Researcher: The target is excisionase from Cyanophyceae, with this sequence: MSYLKALPTNQPTVGIENKLLLTLKEVQALTGLSRETLREAIASGQLKAAIVGKAWRVKRKDLEEYIENL

The starting nanobody is: QVQLVESGGALVQPGGSLRLSCAASGFTFSTYIMRWYRQAPGKEREWVAGIFPKGGVTSYEDSVKGRFTISRDDARNTVYLQMNSLKPEDTAVYYCAAIRPGSLFSGGEYAYWGQGTQVTVSS

Folding the sequences together gives this model.
Amino acid sequence: MSYLKALPTNQPTVGIENKLLLTLKEVQALTGLSRETLREAIASGQLKAAIVGKAWRVKRKDLEEYIENL
Amino acid sequence: QVQLVESGGALVQPGGSLRLSCAASGFTFSTYIMRWYRQAPGKEREWVAGIFPKGGVTSYEDSVKGRFTISRDDARNTVYLQMNSLKPEDTAVYYCAAIRPGSLFSGGEYAYWGQGTQVTVSS
Repeated sequence: MSYLKALPTNQPTVGIENKLLLTLKEVQALTGLSRETLREAIASGQLKAAIVGKAWRVKRKDLEEYIENL
Repeated sequence: QVQLVESGGALVQPGGSLRLSCAASGFTFSTYIMRWYRQAPGKEREWVAGIFPKGGVTSYEDSVKGRFTISRDDARNTVYLQMNSLKPEDTAVYYCAAIRPGSLFSGGEYAYWGQGTQVTVSS
């Protein structure tokens, strides 16, 4: 028998789902994709990202679009 | 209604291999992210591997990378986990989960879950 249930948290994700801009670590936590996969996606233009301060930032809506094509 | 049915769990010796299957019904399988989780006695359920629906992009937890391979067959509504070089620490109940991609962003992500299949690695 199958049921609808929240995913178990392997690490803290509190507040990530409310953010409009995500770090690559936060994207990894949400998606399970490796840092290398995300870097390749950014380099190829599949995932839109910008450097803000010292790190890459990904807009939530751009991440949603990227995920829908994976 | 939605069903996810895992199978293939068994008792195996260290170094052995198993292939788990998860047969799905009741939803549009080809649009869902499929993942395997496992739960060892006394521990929290943990993510093991995932596969995305359209491009088939895969991802793995570090401790299984290189030993486990996730795959999907959309014609059969089935996701697989090929487990090679099994170790005692791989002993757990393995669960498949089906996740709509948009659910990754809804606080407290939701999935459909199967009942699990037991894998025991012991000499």

Modeller: All structures and binding effects here are computed, and would need experiments to confirm them.

Researcher: Numbering sequentially along each chain, take the binder's Pro53 to Leu and Lys54 to Leu, both in CDR2. Is binding diminished in that variant?

Modeller: Yes, predicted binding is diminished, so the starting design remains the running best. The mutations trade a rigid proline and a charged lysine for hydrophobic side chains. Neither design can be placed reliably on the target, so contacts cannot explain the loss.

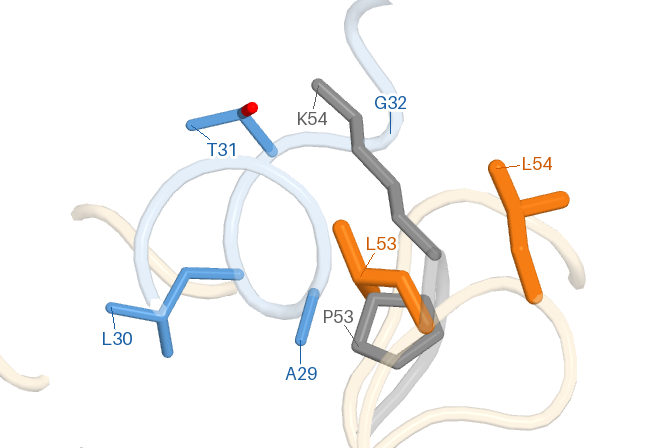
Pro53 to Leu and Lys54 to Leu, with the old binder laid onto the new pose, old side chains in gray, new ones in orange, and target Ala29, Leu30, Thr31 and Gly32 in blue. Here and below, any dashes link polar atoms that lie close in one sampled model; the text follows the consensus of the predictions, so the two can differ.

Researcher: Would you expect Ala111 to Tyr, in CDR3, to help this binder engage the target?

Modeller: No, modelled engagement seems unaffected, and alanine stays. Tyrosine offers much more surface for packing, but the binding arrangement is uncertain with either residue.

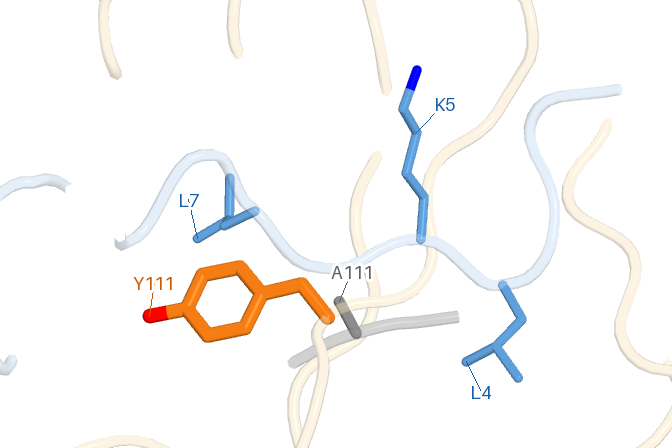
Ala111 to Tyr, with target Leu4, Lys5 and Leu7.

Researcher: Is binding impaired by Gly55 to Ser in CDR2 together with Gly102 to Arg in CDR3?

Modeller: Not at all; it's predicted to be enhanced, and both mutations enter the running best. A credible complex now emerges. Ser55 rests against the target's last residue, Leu70, and their backbones share a hydrogen bond, while Arg102 only grazes target Glu68. Replacing flexible glycines may steady the loops, though neither mutation can be credited alone.

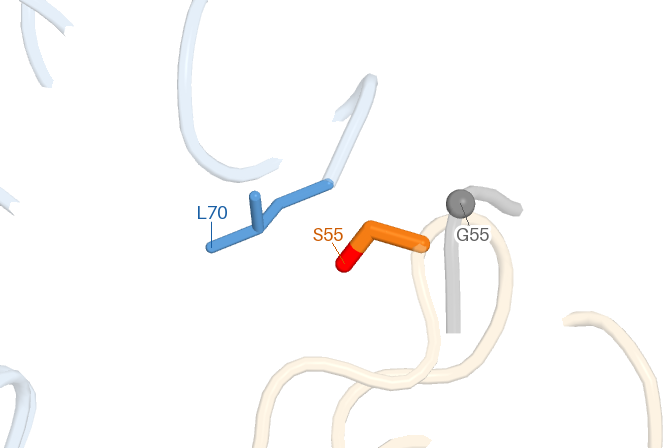
Gly55 to Ser, with target Leu70.

Researcher: How's binding affected by Glu109 to Val, in CDR3?

Modeller: It isn't, really, in the prediction, so Glu109 stays. Glutamate lies against target Ala6, whereas valine meets target Leu7 and makes a backbone hydrogen bond with it. The binder's Tyr110 also gains contact with target Lys5 and Ala6, but these additions bring no clear benefit.

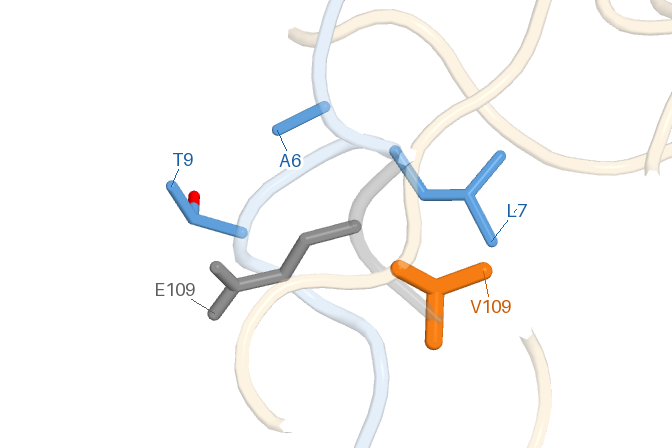
Glu109 to Val, with target Ala6, Leu7 and Thr9.

Researcher: Does binding survive Ser59 to Gly, in CDR2, intact?

Modeller: Yes, and it is predicted to improve, so Gly59 is carried forward. Serine sits against target Gly32 and hydrogen bonds to its backbone; glycine hardly reaches it. In exchange, the binder's Arg35 bonds to the backbone of target Leu30, and its Trp47 and Phe52 settle against target Gly32 and Thr31, respectively. Removing the side chain probably lets the surrounding surfaces fit more closely, which can be worth more than a hydrogen bond.

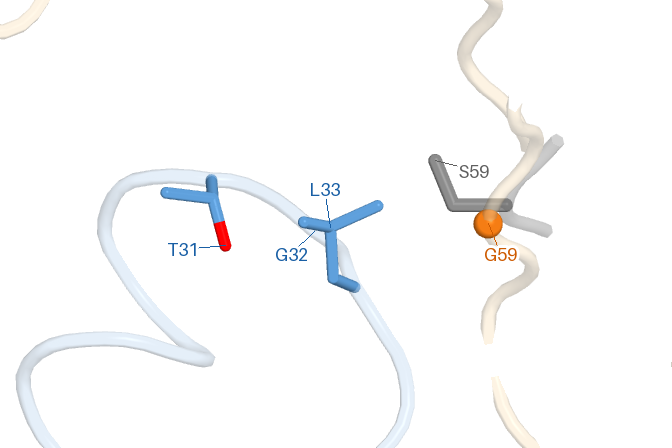
Ser59 to Gly, with target Thr31, Gly32 and Leu33.

Researcher: True or false: the variant with Phe105 to Leu, in CDR3, binds less tightly than the running best does.

Modeller: False; it is computed to bind more tightly and becomes the running best. Both residues make a backbone hydrogen bond to target Arg60 and lie against Leu63, Glu64 and Ile67 on the same helix. Leucine gives up packing against Arg60 but reaches target Leu30. Its smaller, branched side chain may fit this largely hydrophobic patch better than a flat ring.

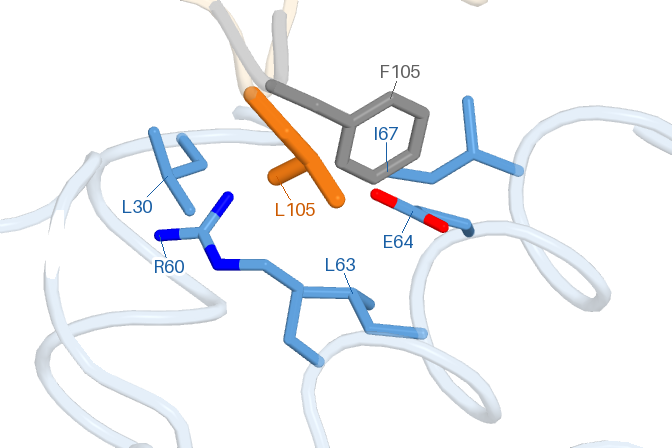
Phe105 to Leu, with target Leu30, Arg60, Leu63, Glu64 and Ile67.

Researcher: Is binding diminished in the variant combining Ile33 to Leu in CDR1 with Tyr110 to Phe in CDR3?

Modeller: No; predicted binding is enhanced, and both mutations are kept. Binder position 33 has no stable target contact before or after. Tyr110 touches target Leu4, Lys5 and Ala6, while phenylalanine, lacking the hydroxyl, retains only Lys5. The binder's Val57 also loses contact with target Leu70. The contacts don't explain this gain, and either mutation could be responsible.

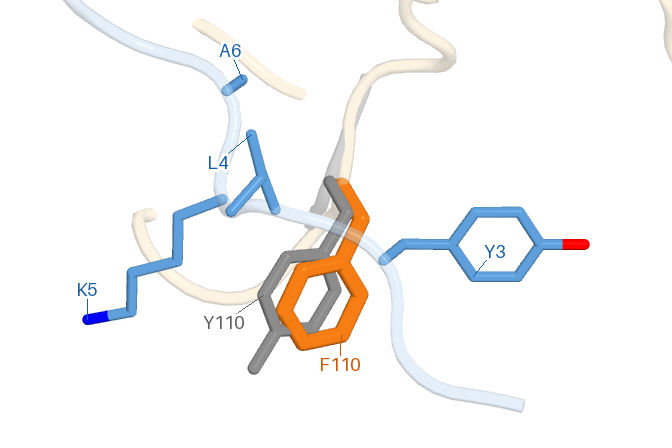
Tyr110 to Phe, with target Tyr3, Leu4, Lys5 and Ala6.

Researcher: Would you expect Phe52 to Thr, in CDR2, to help the binder engage?

Modeller: No, it is expected to hinder engagement severely, so Phe52 stays. Its ring lies against target Thr31, Leu33 and Leu70, and with threonine there is no dependable pose. A short, polar side chain probably cannot bridge those separate parts of the target chain.

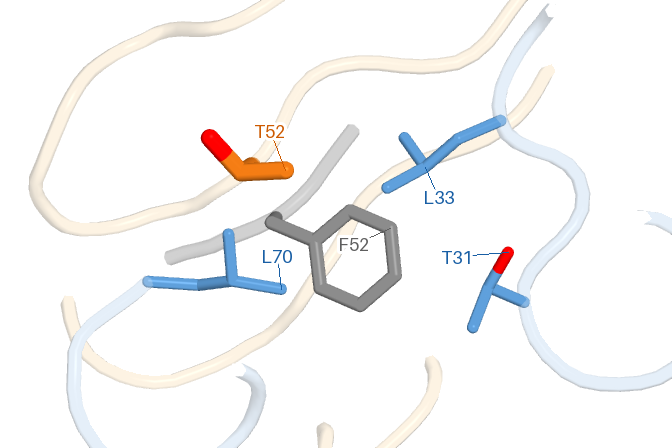
Phe52 to Thr, with target Thr31, Leu33 and Leu70.

Researcher: Is binding impaired by Pro53 to Thr, next door in CDR2?

Modeller: Yes, heavily impaired in the model, and proline is retained. Proline only brushes target Leu70, whereas threonine hydrogen bonds to its backbone. Other contacts appear too, including one between binder Tyr37 and target Pro8. But the neighbours in CDR2 suffer: Phe52 leaves target Thr31, Lys54 leaves target Asn69, and Ser55 loses its backbone-to-backbone bond with Leu70. I infer that proline matters by holding the loop in shape for them.

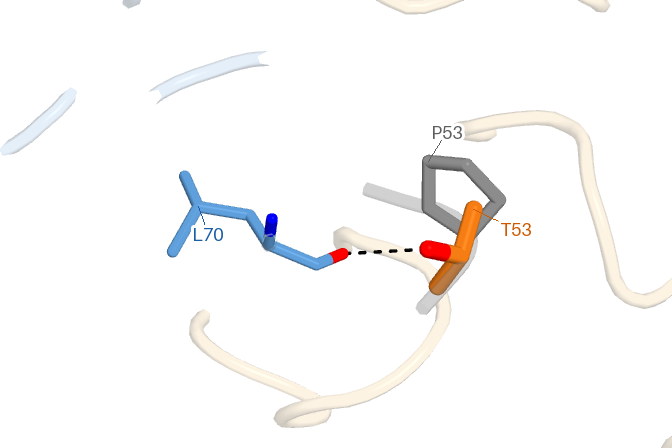
Pro53 to Thr, with target Leu70.

Researcher: How's binding affected by Phe52 to Ser in CDR2 plus Arg102 to Glu in CDR3?

Modeller: Very negatively, by prediction, and neither is kept. The variant has no reliable placement on the target. Serine removes the ring that spans target Thr31, Leu33 and Leu70. In the running best, Arg102 now forms a salt bridge with target Glu68, which a glutamate would tend to repel. Both changes are plausibly harmful, but their shares can't be separated.

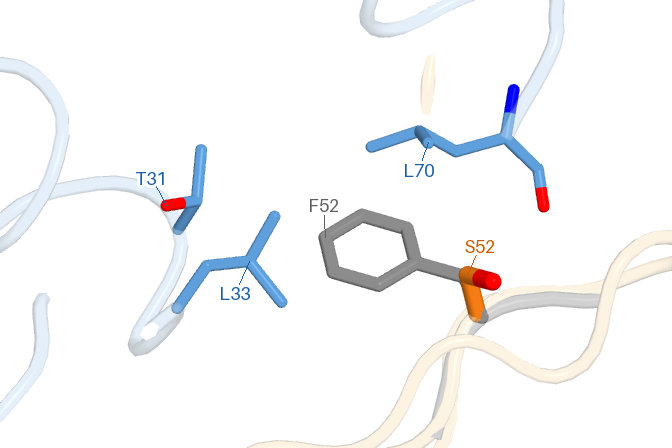
Phe52 to Ser, with the variant laid onto the earlier design's pose beside target Thr31, Leu33 and Leu70.

Researcher: Does binding stay intact through Arg35 to Gln in CDR1 and Lys54 to Asn in CDR2?

Modeller: No, modelled binding weakens sharply, so the running best stands. Arg35 hydrogen bonds to the backbones of target Leu7 and Leu30, while glutamine makes no lasting contact. Asn54 preserves lysine's packing and backbone bond with target Leu70, but loses the bond to the Glu68 backbone and the contact with Asn69. Hydrophobic packing shifts elsewhere as well. The shorter, neutral side chains may lack the reach of the originals, though either mutation could dominate.

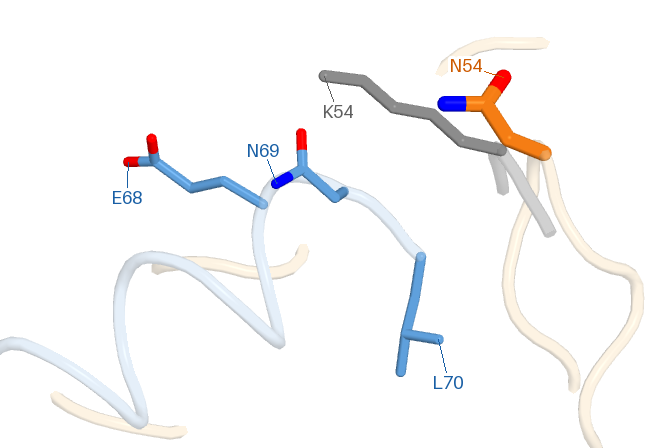
Lys54 to Asn, with target Glu68, Asn69 and Leu70.

Researcher: True or false: the Phe52 to Tyr variant binds less tightly than the running best does.

Modeller: False; predicted binding is roughly equal, and phenylalanine remains. Tyrosine keeps the ring's contacts with target Thr31, Leu33 and Leu70 and adds a hydrogen bond to the Thr31 backbone. The binder's Ile99 and Glu109 also pick up target Leu7. Since these extras make little difference, the shared aromatic ring seems to be what counts.

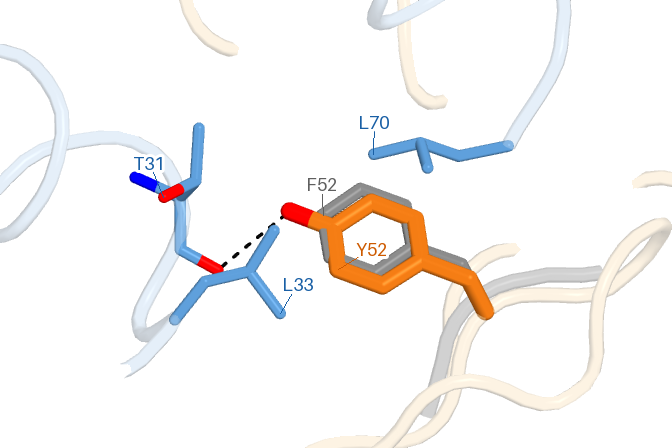
Phe52 to Tyr, with target Thr31, Leu33 and Leu70.

Researcher: Is binding diminished in the variant with Phe52 to Trp in CDR2 and Phe110 to Gln in CDR3?

Modeller: Yes, computed binding is diminished, and both are dropped. Tryptophan keeps target Thr31 and Leu70 and bonds to the Thr31 backbone, but trades target Leu33 for Ile67. Polar Gln110 touches target Leu4 in place of Lys5. The binder's Leu104, Tyr112 and Trp113 lose contact with target Ile67, Tyr3 and Leu4, respectively, and its Arg45 comes near the similarly charged Lys5. The larger ring may displace Leu104, but the glutamine could equally be the cause.

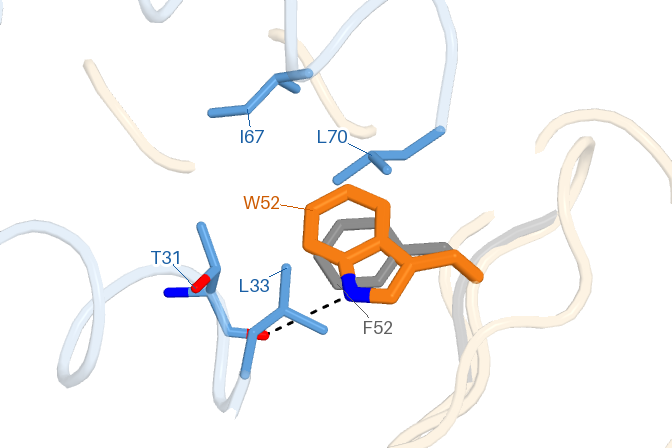
Phe52 to Trp, with target Thr31, Leu33, Ile67 and Leu70.

Researcher: Would you expect Phe52 to Tyr with Phe110 to Met to help the binder engage?

Modeller: No, predicted engagement seems unaffected, so the running best is unchanged. Tyr52 again preserves the ring's packing and bonds to the backbone of target Thr31. Flexible, hydrophobic Met110 covers target Leu4 and Ala6 as well as Lys5. The binder's Tyr112 and Trp113 lose the same contacts as in the previous variant, and Arg45 again approaches target Lys5, so those shifts alone are unlikely to explain that variant's decline.

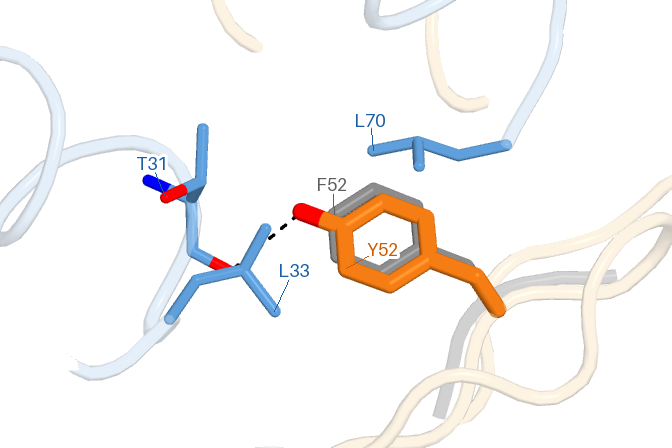
Phe52 to Tyr in the paired variant, with target Thr31, Leu33 and Leu70.

Researcher: Is binding impaired by Phe52 to Asn alone?

Modeller: Yes, it's predicted to be greatly impaired, and Phe52 stays. With a small amide replacing the ring against target Thr31, Leu33 and Leu70, the binder has no convincing pose. This matches the threonine and serine variants and suggests that the patch needs a broad hydrophobic surface.

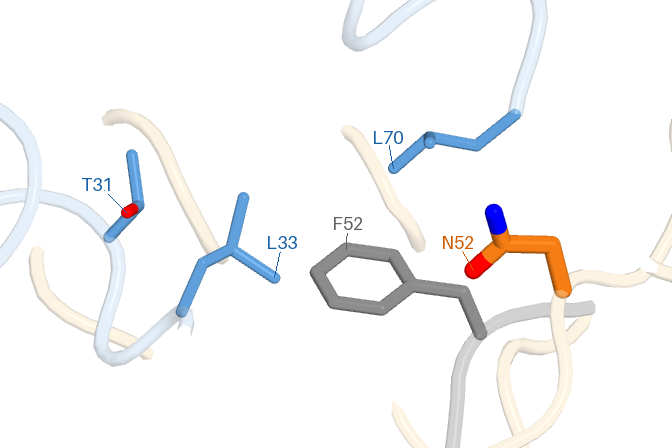
Phe52 to Asn, with target Thr31, Leu33 and Leu70.

Researcher: How's binding affected by Leu104 to Tyr and Ser106 to Asn, both in CDR3?

Modeller: Negatively, and by a wide margin in the prediction, so neither is adopted. Leu104 rests on target Ile67, while Ser106 only skims target Glu17 and Arg60. After the mutations, the binder's position becomes uncertain. Larger side chains on both sides of its Leu105 might crowd the loop against the target helix, but I can't assign the loss to either one.

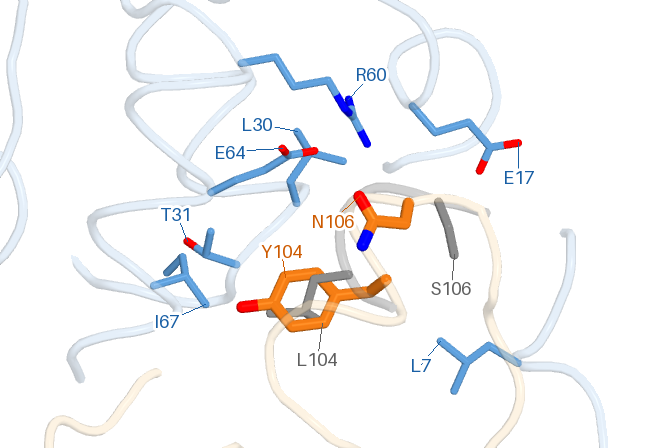
Leu104 to Tyr and Ser106 to Asn, with target residues including Glu17, Arg60, Glu64 and Ile67.

Researcher: Which design is best overall?

Modeller: The one carrying Ile33 to Leu, Gly55 to Ser, Ser59 to Gly, Gly102 to Arg, Phe105 to Leu and Tyr110 to Phe. It is predicted to bind far better than the starting nanobody, with a confidently modelled interface.

Its sequence is: QVQLVESGGALVQPGGSLRLSCAASGFTFSTYLMRWYRQAPGKEREWVAGIFPKSGVTGYEDSVKGRFTISRDDARNTVYLQMNSLKPEDTAVYYCAAIRPRSLLSGGEFAYWGQGTQVTVSS

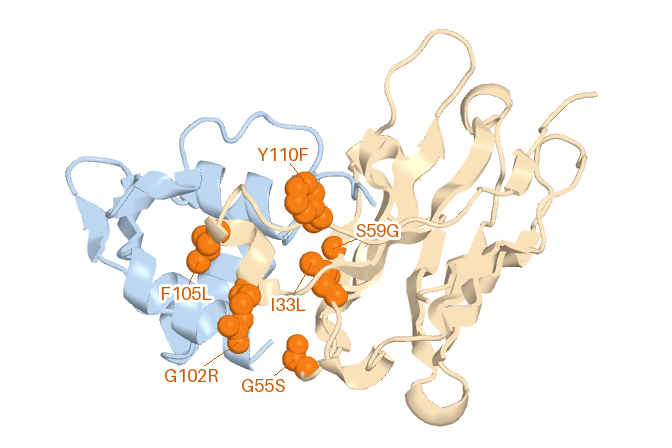
The whole final complex, with the target in pale blue, the binder in pale orange and side chains that differ from the start as orange spheres.

Researcher: What does this target want from a binder?

Modeller: The predictions favor phenylalanine or tyrosine at binder position 52, spanning target Thr31, Leu33 and Leu70. Beside it, Pro53 appears to shape the loop so that Lys54 and Ser55 can hydrogen bond to the backbone at the target's C-terminus. Glycine at 59 seems to leave room for binder Trp47 to meet target Gly32, and for the long Arg35 side chain to reach the target backbone.

In CDR3, they favor leucines at 104 and 105 against the target helix around Ile67, with a positive Arg102 facing target Glu68. Binder residues 110 to 113, along with framework Tyr37, hold the target's N-terminal stretch. That region looks more tolerant, with phenylalanine at 110 and, at least alongside Tyr52, methionine both accommodated.

The clearest things to avoid are small polar residues at binder position 52 and threonine in place of Pro53. Paired mutations also argue, less directly, against shortening Arg35 and Lys54, reversing the charge at 102, enlarging 104 and 106, or combining Trp52 with Gln110. Throughout, predicted binding seems to depend more on close packing and loop shape than on adding another hydrogen bond.